Biochemist: The target is a MADF domain-containing protein from Arctia plantaginis: MNEELLISLVQKYRELYDLGDPRYHDEQRRMNIWQEIAQILNETPANCKERWKRIRDNYRRAKKLRVTKSGQAATNIKPIRFDKELSFLSPFICNEHNKI

The starting binder is a nanobody: DVQLVESGGGLVQPGGSLRLSCAASGRDLIFLMNGWFRQAPGKEREFVVAILGHKIFKDAVSLEGRFTISRDNAKNTVYLQINSLRPEDTAVYYCASGEFVFGGRPLDPEDVDYWGQGTLVTVSS

Co-folded model of the target and the binder:
Amino acid sequence: MNEELLISLVQKYRELYDLGDPRYHDEQRRMNIWQEIAQILNETPANCKERWKRIRDNYRRAKKLRVTKSGQAATNIKPIRFDKELSFLSPFICNEHNKI
Amino acid sequence: DVQLVESGGGLVQPGGSLRLSCAASGRDLIFLMNGWFRQAPGKEREFVVAILGHKIFKDAVSLEGRFTISRDNAKNTVYLQINSLRPEDTAVYYCASGEFVFGGRPLDPEDVDYWGQGTLVTVSS
């Protein structure tokens, strides 16, 4: 599936990533959104959700690694996959950035 | 900024066919909803068809099956194939791009972010 398009579609549906959204826990609406995304990508909703979870979790892990490093090691770290495309997630995964 | 440039309009006989092209610059069209509107003289601009990913969004105009939208991602270009042309298809055809809205109309004219200049299709009577 086109992962960049998947990311852009998730970004448009705040319910999928923003706990503060009043419809975050609306399971019927979340199901309808994943069905729409799946139609756009020509995929199943399950495959779209699984791929998104993998992308999000990899991004969260990569961001955590960069926060915990200091000094010289930062210059040798590989670029974060989809860093620009996933930048909208920063407020929702940045709680770990506020630790020491 | 996105710039949209239509081409392929002209004068055709009834029953003929045309392929309109909409070449984009500035952004990749794959991340936007892309579509076609048309405006006949003295009438309001009306939605024809749109595409996002593999999903095609149709309305009464496109449901007859005479209008086929496609996209070439490598050329950043959207096409409209119009078959079995009729005099009532005479209009200026506009390429349009905008953000997709879940649960809304396919592409509301008020929500279109980018319009092309238009290309005239004239079907002789």

How does it sit?

Structural biologist: Against a mostly helical surface. Numbering each chain sequentially, the binder's Phe31 in CDR1 meets target Glu4 and Leu5, CDR2 gathers around target Ile40, and CDR3 reaches from target Lys12 to Glu36. These structures and all binding outcomes are computed predictions, not assay measurements.

Biochemist: The first trial swaps phenylalanine 31 to tyrosine, leucine 52 to phenylalanine and glutamate 99 to arginine. The originals contact target Glu4 and Leu5, Ile40, and Lys12, respectively. Does predicted complementarity improve?

Structural biologist: No, predicted binding worsens, with no reliable pose. Arginine may repel Lys12 where glutamate forms a salt bridge, but no swap is isolated. The start remains the baseline, the best design so far.

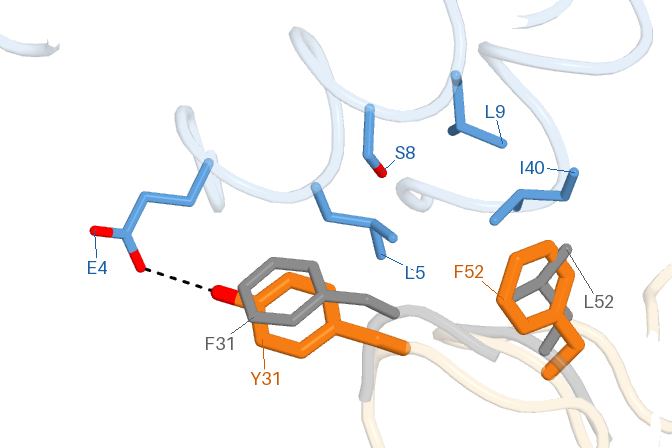
Phenylalanine 31 to tyrosine and leucine 52 to phenylalanine, with old side chains gray, new ones orange and target residues, including Leu5 and Ile40, blue. Dashes in these pictures mark polar contacts in a single prediction; the discussion ignores those that don't recur across predictions.

Biochemist: Take phenylalanine 57 to tryptophan, in CDR2, where the ring grazes target Glu36. Might we expect poorer binding?

Structural biologist: No, it should bind better, and becomes the baseline. Tryptophan also brushes Ile40, perhaps covering more hydrophobic surface.

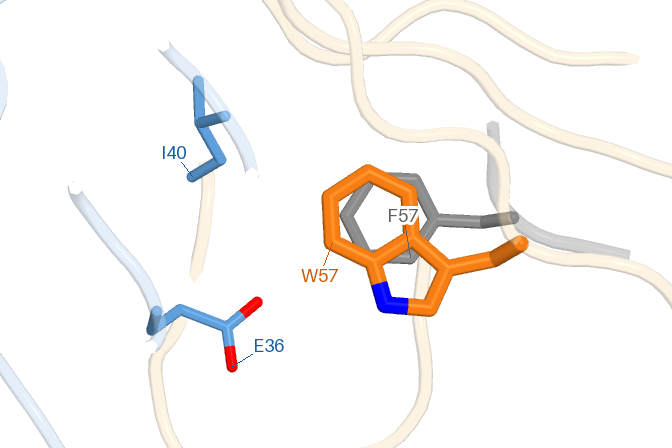
Phenylalanine 57 to tryptophan, with target Glu36 and Ile40.

Biochemist: Now glutamate 99, phenylalanine 100 and phenylalanine 102 each go to leucine. Glu99 pairs with target Lys12, and the rings span Tyr13, Glu36 and their neighbors. Is the binder improved?

Structural biologist: It appears not; predicted binding is far worse, and placement uncertain. A charge and both rings go together, so the cause is unclear.

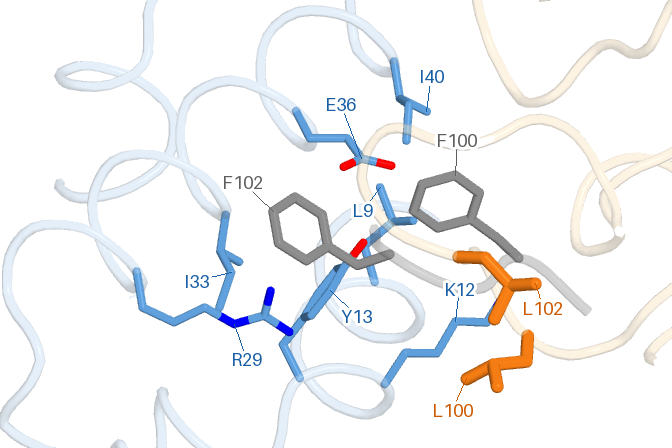
Phenylalanines 100 and 102 to leucine, with target Tyr13, Ile33 and Glu36.

Biochemist: Aspartate 28, in CDR1, makes no lasting target contact. Does aspartate 28 to serine lose predicted affinity?

Structural biologist: No, predicted affinity is about preserved. Serine stays clear too, so that charge probably matters little. The baseline keeps aspartate.

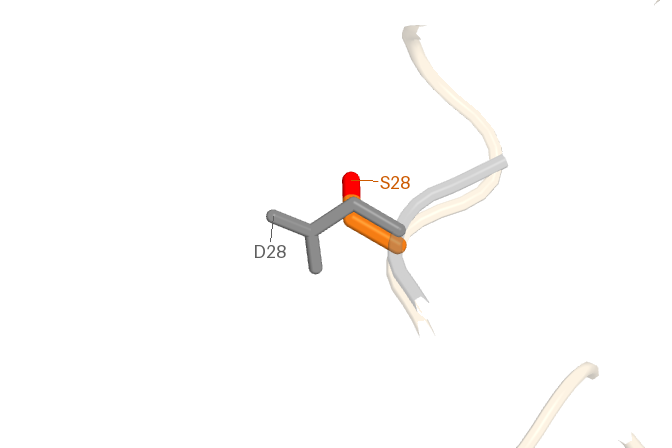
Aspartate 28 to serine, with no target residue close enough to draw.

Biochemist: Leu52 rests against target Ile40. How does leucine 52 to glycine compare with the baseline?

Structural biologist: It is predicted to bind far more weakly, without a dependable pose. Glycine likely removes a hydrophobic support and loosens CDR2.

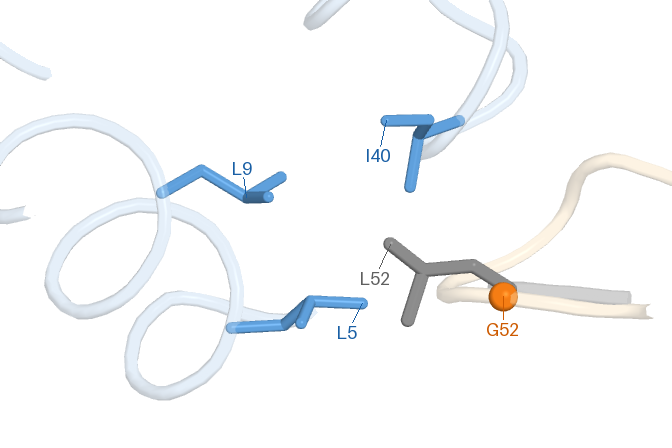
Leucine 52 to glycine, overlaid on the earlier pose, with target Leu5, Leu9 and Ile40.

Biochemist: Say we swap asparagine 34 to threonine, phenylalanine 100 to leucine and proline 106 to arginine. Only Phe100 steadily touches the target, at Tyr13, Glu36 and Ile40. Gain, loss or no real change?

Structural biologist: A predicted gain, and all three enter the baseline. No new residue holds a steady contact, so contacts don't explain it, and no swap alone earns the credit.

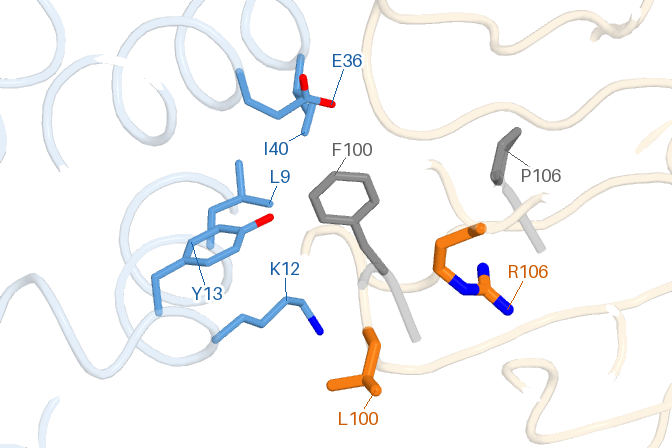
Phenylalanine 100 to leucine and proline 106 to arginine, with target Tyr13, Glu36 and Ile40.

Biochemist: Next come isoleucine 30 to leucine, lysine 55 to glutamine and phenylalanine 102 to tyrosine. Ile30 skims target Asn2 and Leu5, Lys55 salt-bridges Glu36 and hydrogen-bonds Gln39, and Phe102 contacts Tyr13, Ile33 and Glu36. Is the fit better?

Structural biologist: No, predicted binding worsens sharply, and no pose is trustworthy. Neutral glutamine cannot keep the salt bridge, though the other swaps may contribute.

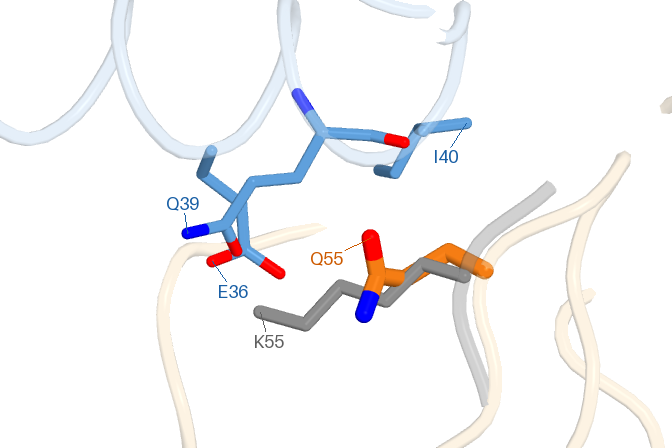
Lysine 55 to glutamine, overlaid on the earlier pose, with target Glu36, Gln39 and Ile40.

Biochemist: Consider isoleucine 30 to phenylalanine, leucine 52 to valine and valine 101 to leucine. The originals lie by target Asn2 and Leu5, Ile40, and Lys12, respectively. Should binding be poorer?

Structural biologist: Yes, far poorer binding is expected, with placement unresolved. All remain hydrophobic, so shape may be responsible; shorter valine might not reach Ile40.

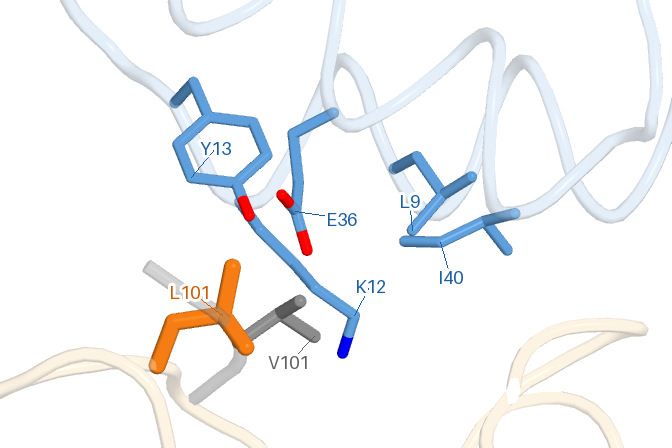
Valine 101 to leucine, overlaid on the earlier pose, with target Lys12 and Tyr13.

Biochemist: Phe102 lies against target Tyr13, Ile33 and Glu36. Does phenylalanine 102 to leucine alone improve the binder?

Structural biologist: It appears so in the prediction, making this the baseline. Leucine trades Tyr13 for Arg29 and Asn32, keeping Ile33 and Glu36, while the binder's Leu100 gains Glu36. The smaller side chain probably nestles better against that helix.

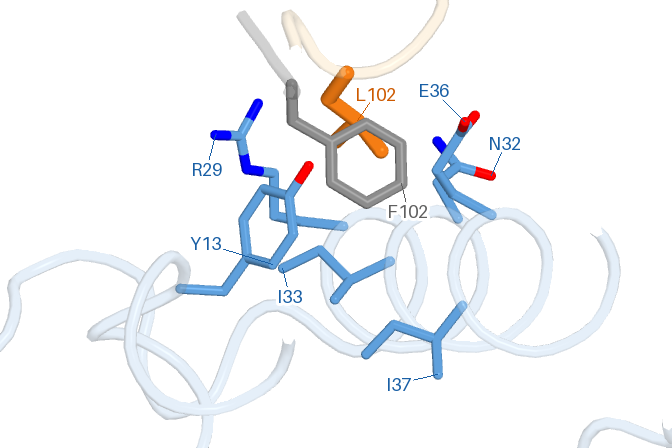
Phenylalanine 102 to leucine, with target Arg29, Asn32, Ile33 and Glu36.

Biochemist: Ile30 only brushes target Asn2 and Leu5. Does isoleucine 30 to tyrosine lose affinity?

Structural biologist: Yes, predicted affinity falls, so isoleucine stays. Tyrosine presses more firmly on both, but a rigid ring may suit this edge poorly.

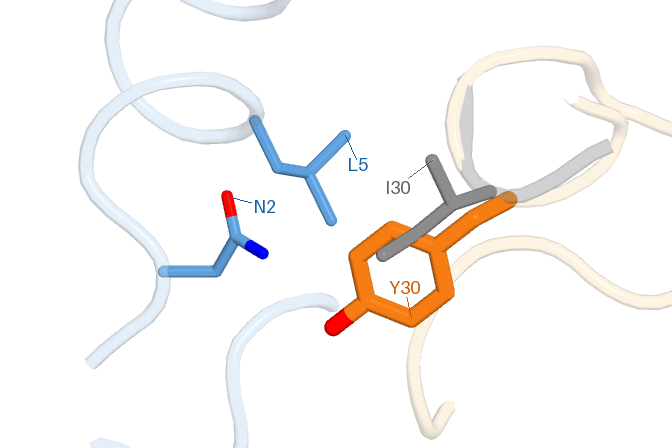
Isoleucine 30 to tyrosine, with target Asn2 and Leu5.

Biochemist: From those same light contacts, how does isoleucine 30 to methionine compare?

Structural biologist: It should bind much like the baseline, which stands. Methionine grazes Asn2, Glu4 and Leu5, while the binder's Phe31 adds Ser8 and Leu100 adds Ile40. A flexible chain seems merely tolerated.

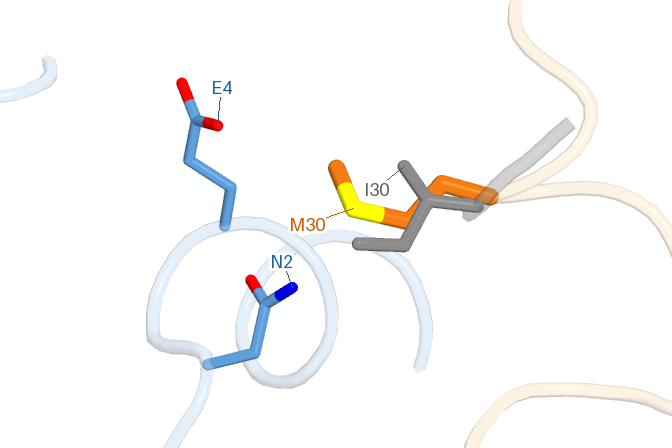
Isoleucine 30 to methionine, with target Asn2 and Glu4.

Biochemist: Suppose we combine phenylalanine 31 to histidine, glycine 53 to tryptophan and histidine 54 to tyrosine. Phe31 meets target Glu4 and Leu5, Gly53 skims Leu5 and Ile40, and His54 touches Leu41 and Asn42, hydrogen-bonding to Ile40 backbone to backbone. Gain, loss or neither?

Structural biologist: A large predicted loss, with no credible pose. Tryptophan may not fit where glycine sits so close, though the three effects are inseparable.

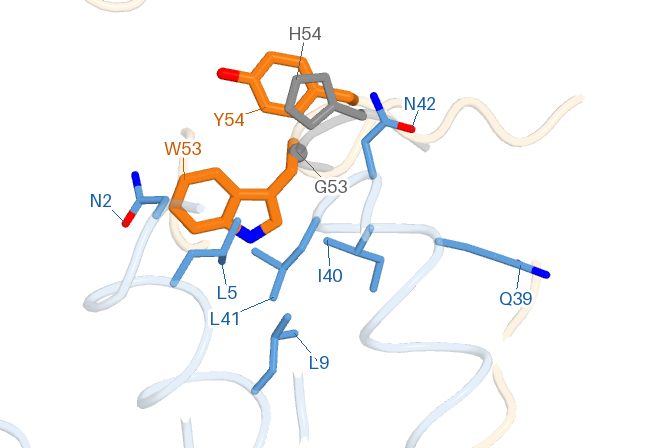
Glycine 53 to tryptophan and histidine 54 to tyrosine, overlaid on the earlier pose, with target Leu5, Ile40 and Asn42.

Biochemist: Leu100 leans on target Glu36. Does leucine 100 to tyrosine improve complementarity?

Structural biologist: No, predicted binding worsens. Tyrosine hydrogen-bonds Glu36 and reaches Tyr13 and Ile40, but the binder's Leu102 loses Asn32. The ring may displace the loop.

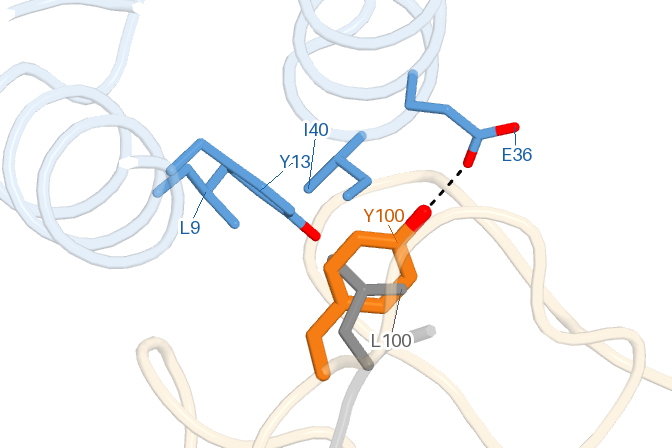
Leucine 100 to tyrosine, with target Tyr13, Glu36 and Ile40.

Biochemist: Gly103, in CDR3, lightly touches target Glu36. Might glycine 103 to arginine bind more poorly?

Structural biologist: Yes, much poorer binding is expected. Arginine finds no steady partner, the binder's Leu100 loses Glu36, and Leu102 loses Arg29 and Asn32. The loop may need glycine's smallness or flexibility.

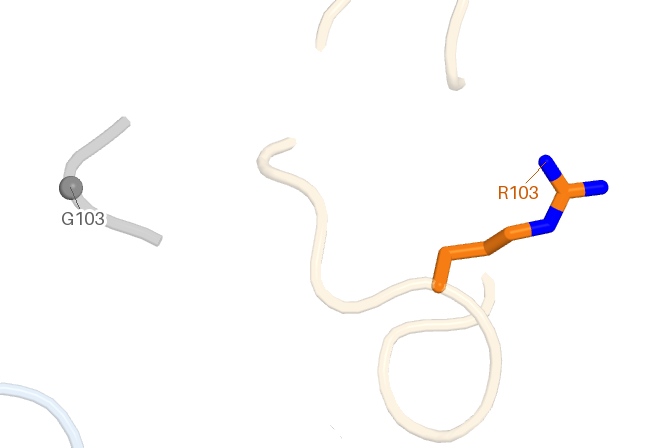
Glycine 103 to arginine, with the old binder overlaid on the new pose and no target residue close enough to draw.

Biochemist: Back to Leu100, against target Glu36. Is leucine 100 to phenylalanine an improvement?

Structural biologist: It appears not; predicted binding worsens. Phenylalanine contacts Tyr13, Glu36 and Ile40, and the loop's backbone gains hydrogen bonds to Lys12, Tyr13 and Glu36. Yet the binder's Leu102 leaves Arg29 and Asn32, which may matter more.

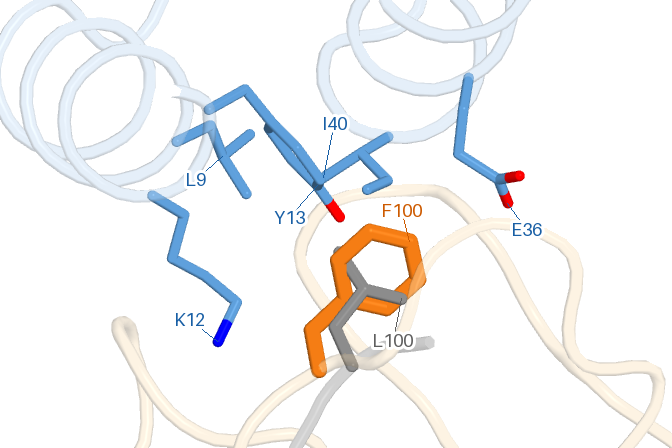
Leucine 100 to phenylalanine, with target Lys12, Tyr13, Glu36 and Ile40.

Biochemist: Now combine leucine 100 to phenylalanine with lysine 55 to arginine and proline 109 to glutamate. Leu100 meets target Glu36, Lys55 engages Glu36, Gln39 and Ile40, and Pro109 has no steady contact. Is affinity lost?

Structural biologist: Yes, predicted affinity drops. Arginine keeps lysine's contacts, and glutamate stays clear. Phenylalanine again adds Tyr13 and Ile40 while the binder's Leu102 loses Asn32, so that swap could suffice to explain it.

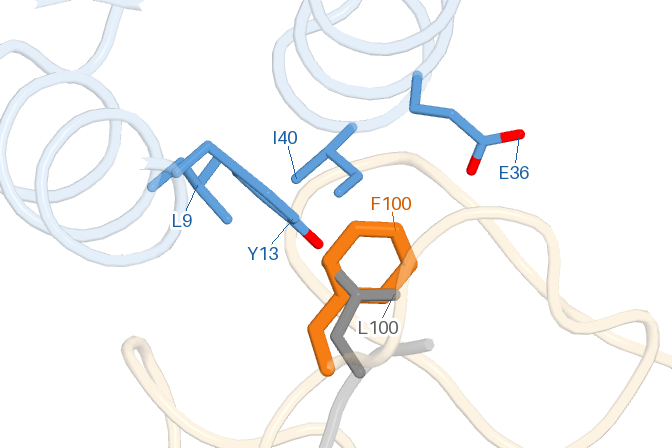
Leucine 100 to phenylalanine, with target Tyr13, Glu36 and Ile40.

Biochemist: Leu102 sits against target Arg29, Asn32, Ile33 and Glu36. How does leucine 102 to tyrosine compare?

Structural biologist: It is predicted to bind far more weakly. Tyrosine holds no steady contact, and the binder's Leu100 loses Glu36. Since phenylalanine could sit here, the hydroxyl's added length or polarity is suspect.

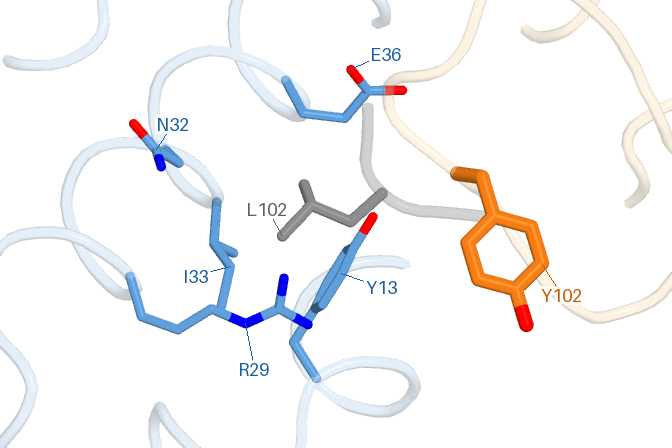
Leucine 102 to tyrosine, with target Arg29, Asn32, Ile33 and Glu36.

Biochemist: Say we swap glutamate 99 to methionine, leucine 102 to isoleucine and glycine 103 to asparagine. Glu99 now only grazes target Lys12, Leu102 covers that same helical patch, and Gly103 skims Glu36. Gain, loss or neither?

Structural biologist: A large predicted loss. Methionine loses contact, isoleucine just brushes Tyr13, and asparagine grazes Arg29 and Asn32. The binder's Lys55 leans further onto Glu36, but Leu100 leaves it. CDR3 seems unseated, by which swap is unclear.

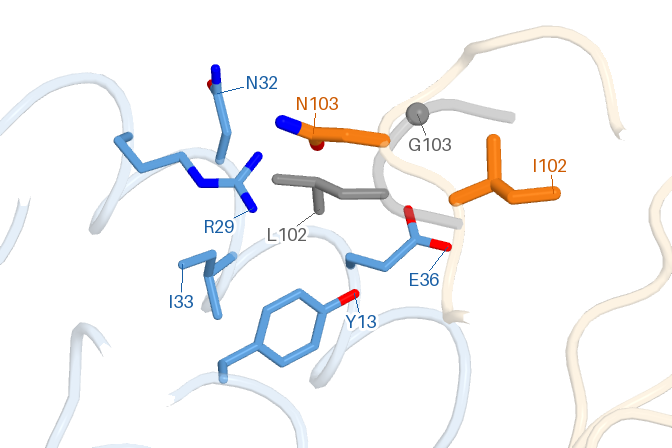
Leucine 102 to isoleucine and glycine 103 to asparagine, with target Tyr13, Arg29 and Asn32.

Biochemist: Take histidine 54 to asparagine, lysine 55 to leucine and glutamate 99 to glutamine. His54 contacts target Ile40, Leu41 and Asn42, Lys55 engages Glu36, Gln39 and Ile40, and Glu99 grazes Lys12. Does complementarity improve?

Structural biologist: No, predicted binding is far worse. Asparagine keeps the backbone bond but loses Leu41, glutamine loses Lys12, and the binder's Leu100 shifts from Glu36 to Tyr13. Leucine still touches Gln39 and Ile40 but forfeits the salt bridge and hydrogen bond, a plausible but unisolated cause.

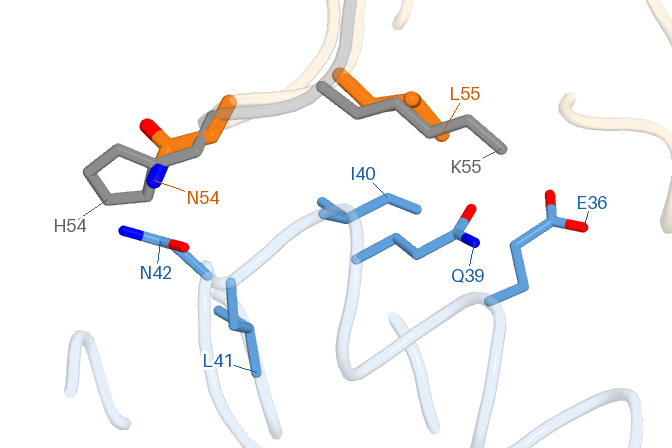
Histidine 54 to asparagine and lysine 55 to leucine, with target Glu36, Gln39 and Ile40.

Biochemist: Which design is best overall?

Structural biologist: The one carrying Thr34, Trp57, Leu100, Leu102 and Arg106, predicted to bind far better than the start, with a confidently modelled interface: DVQLVESGGGLVQPGGSLRLSCAASGRDLIFLMTGWFRQAPGKEREFVVAILGHKIWKDAVSLEGRFTISRDNAKNTVYLQINSLRPEDTAVYYCASGELVLGGRRLDPEDVDYWGQGTLVTVSS

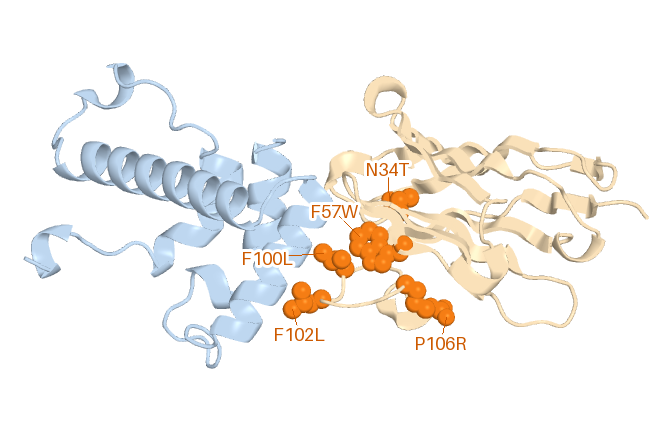
The final complex, target pale blue and binder pale orange, with side chains that differ from the start as orange spheres.

Biochemist: So what does this target want?

Structural biologist: The predictions favor hydrophobic cover for target Ile40 from the binder's Leu52 and Trp57, with His54 bonding to its backbone. They favor a positive side chain at 55 for target Glu36 and Gln39, and leucines at 100 and 102 along the helix from target Arg29 to Glu36. Phe31 covers target Glu4 and Leu5; it and Glu99 are worth keeping, though neither is swapped alone. The predictions disfavor rings at 100 and 102, tyrosine at 30, glycine at 52 and arginine at 103. Extra contacts do not seem to pay when they pull Leu102 from its seat.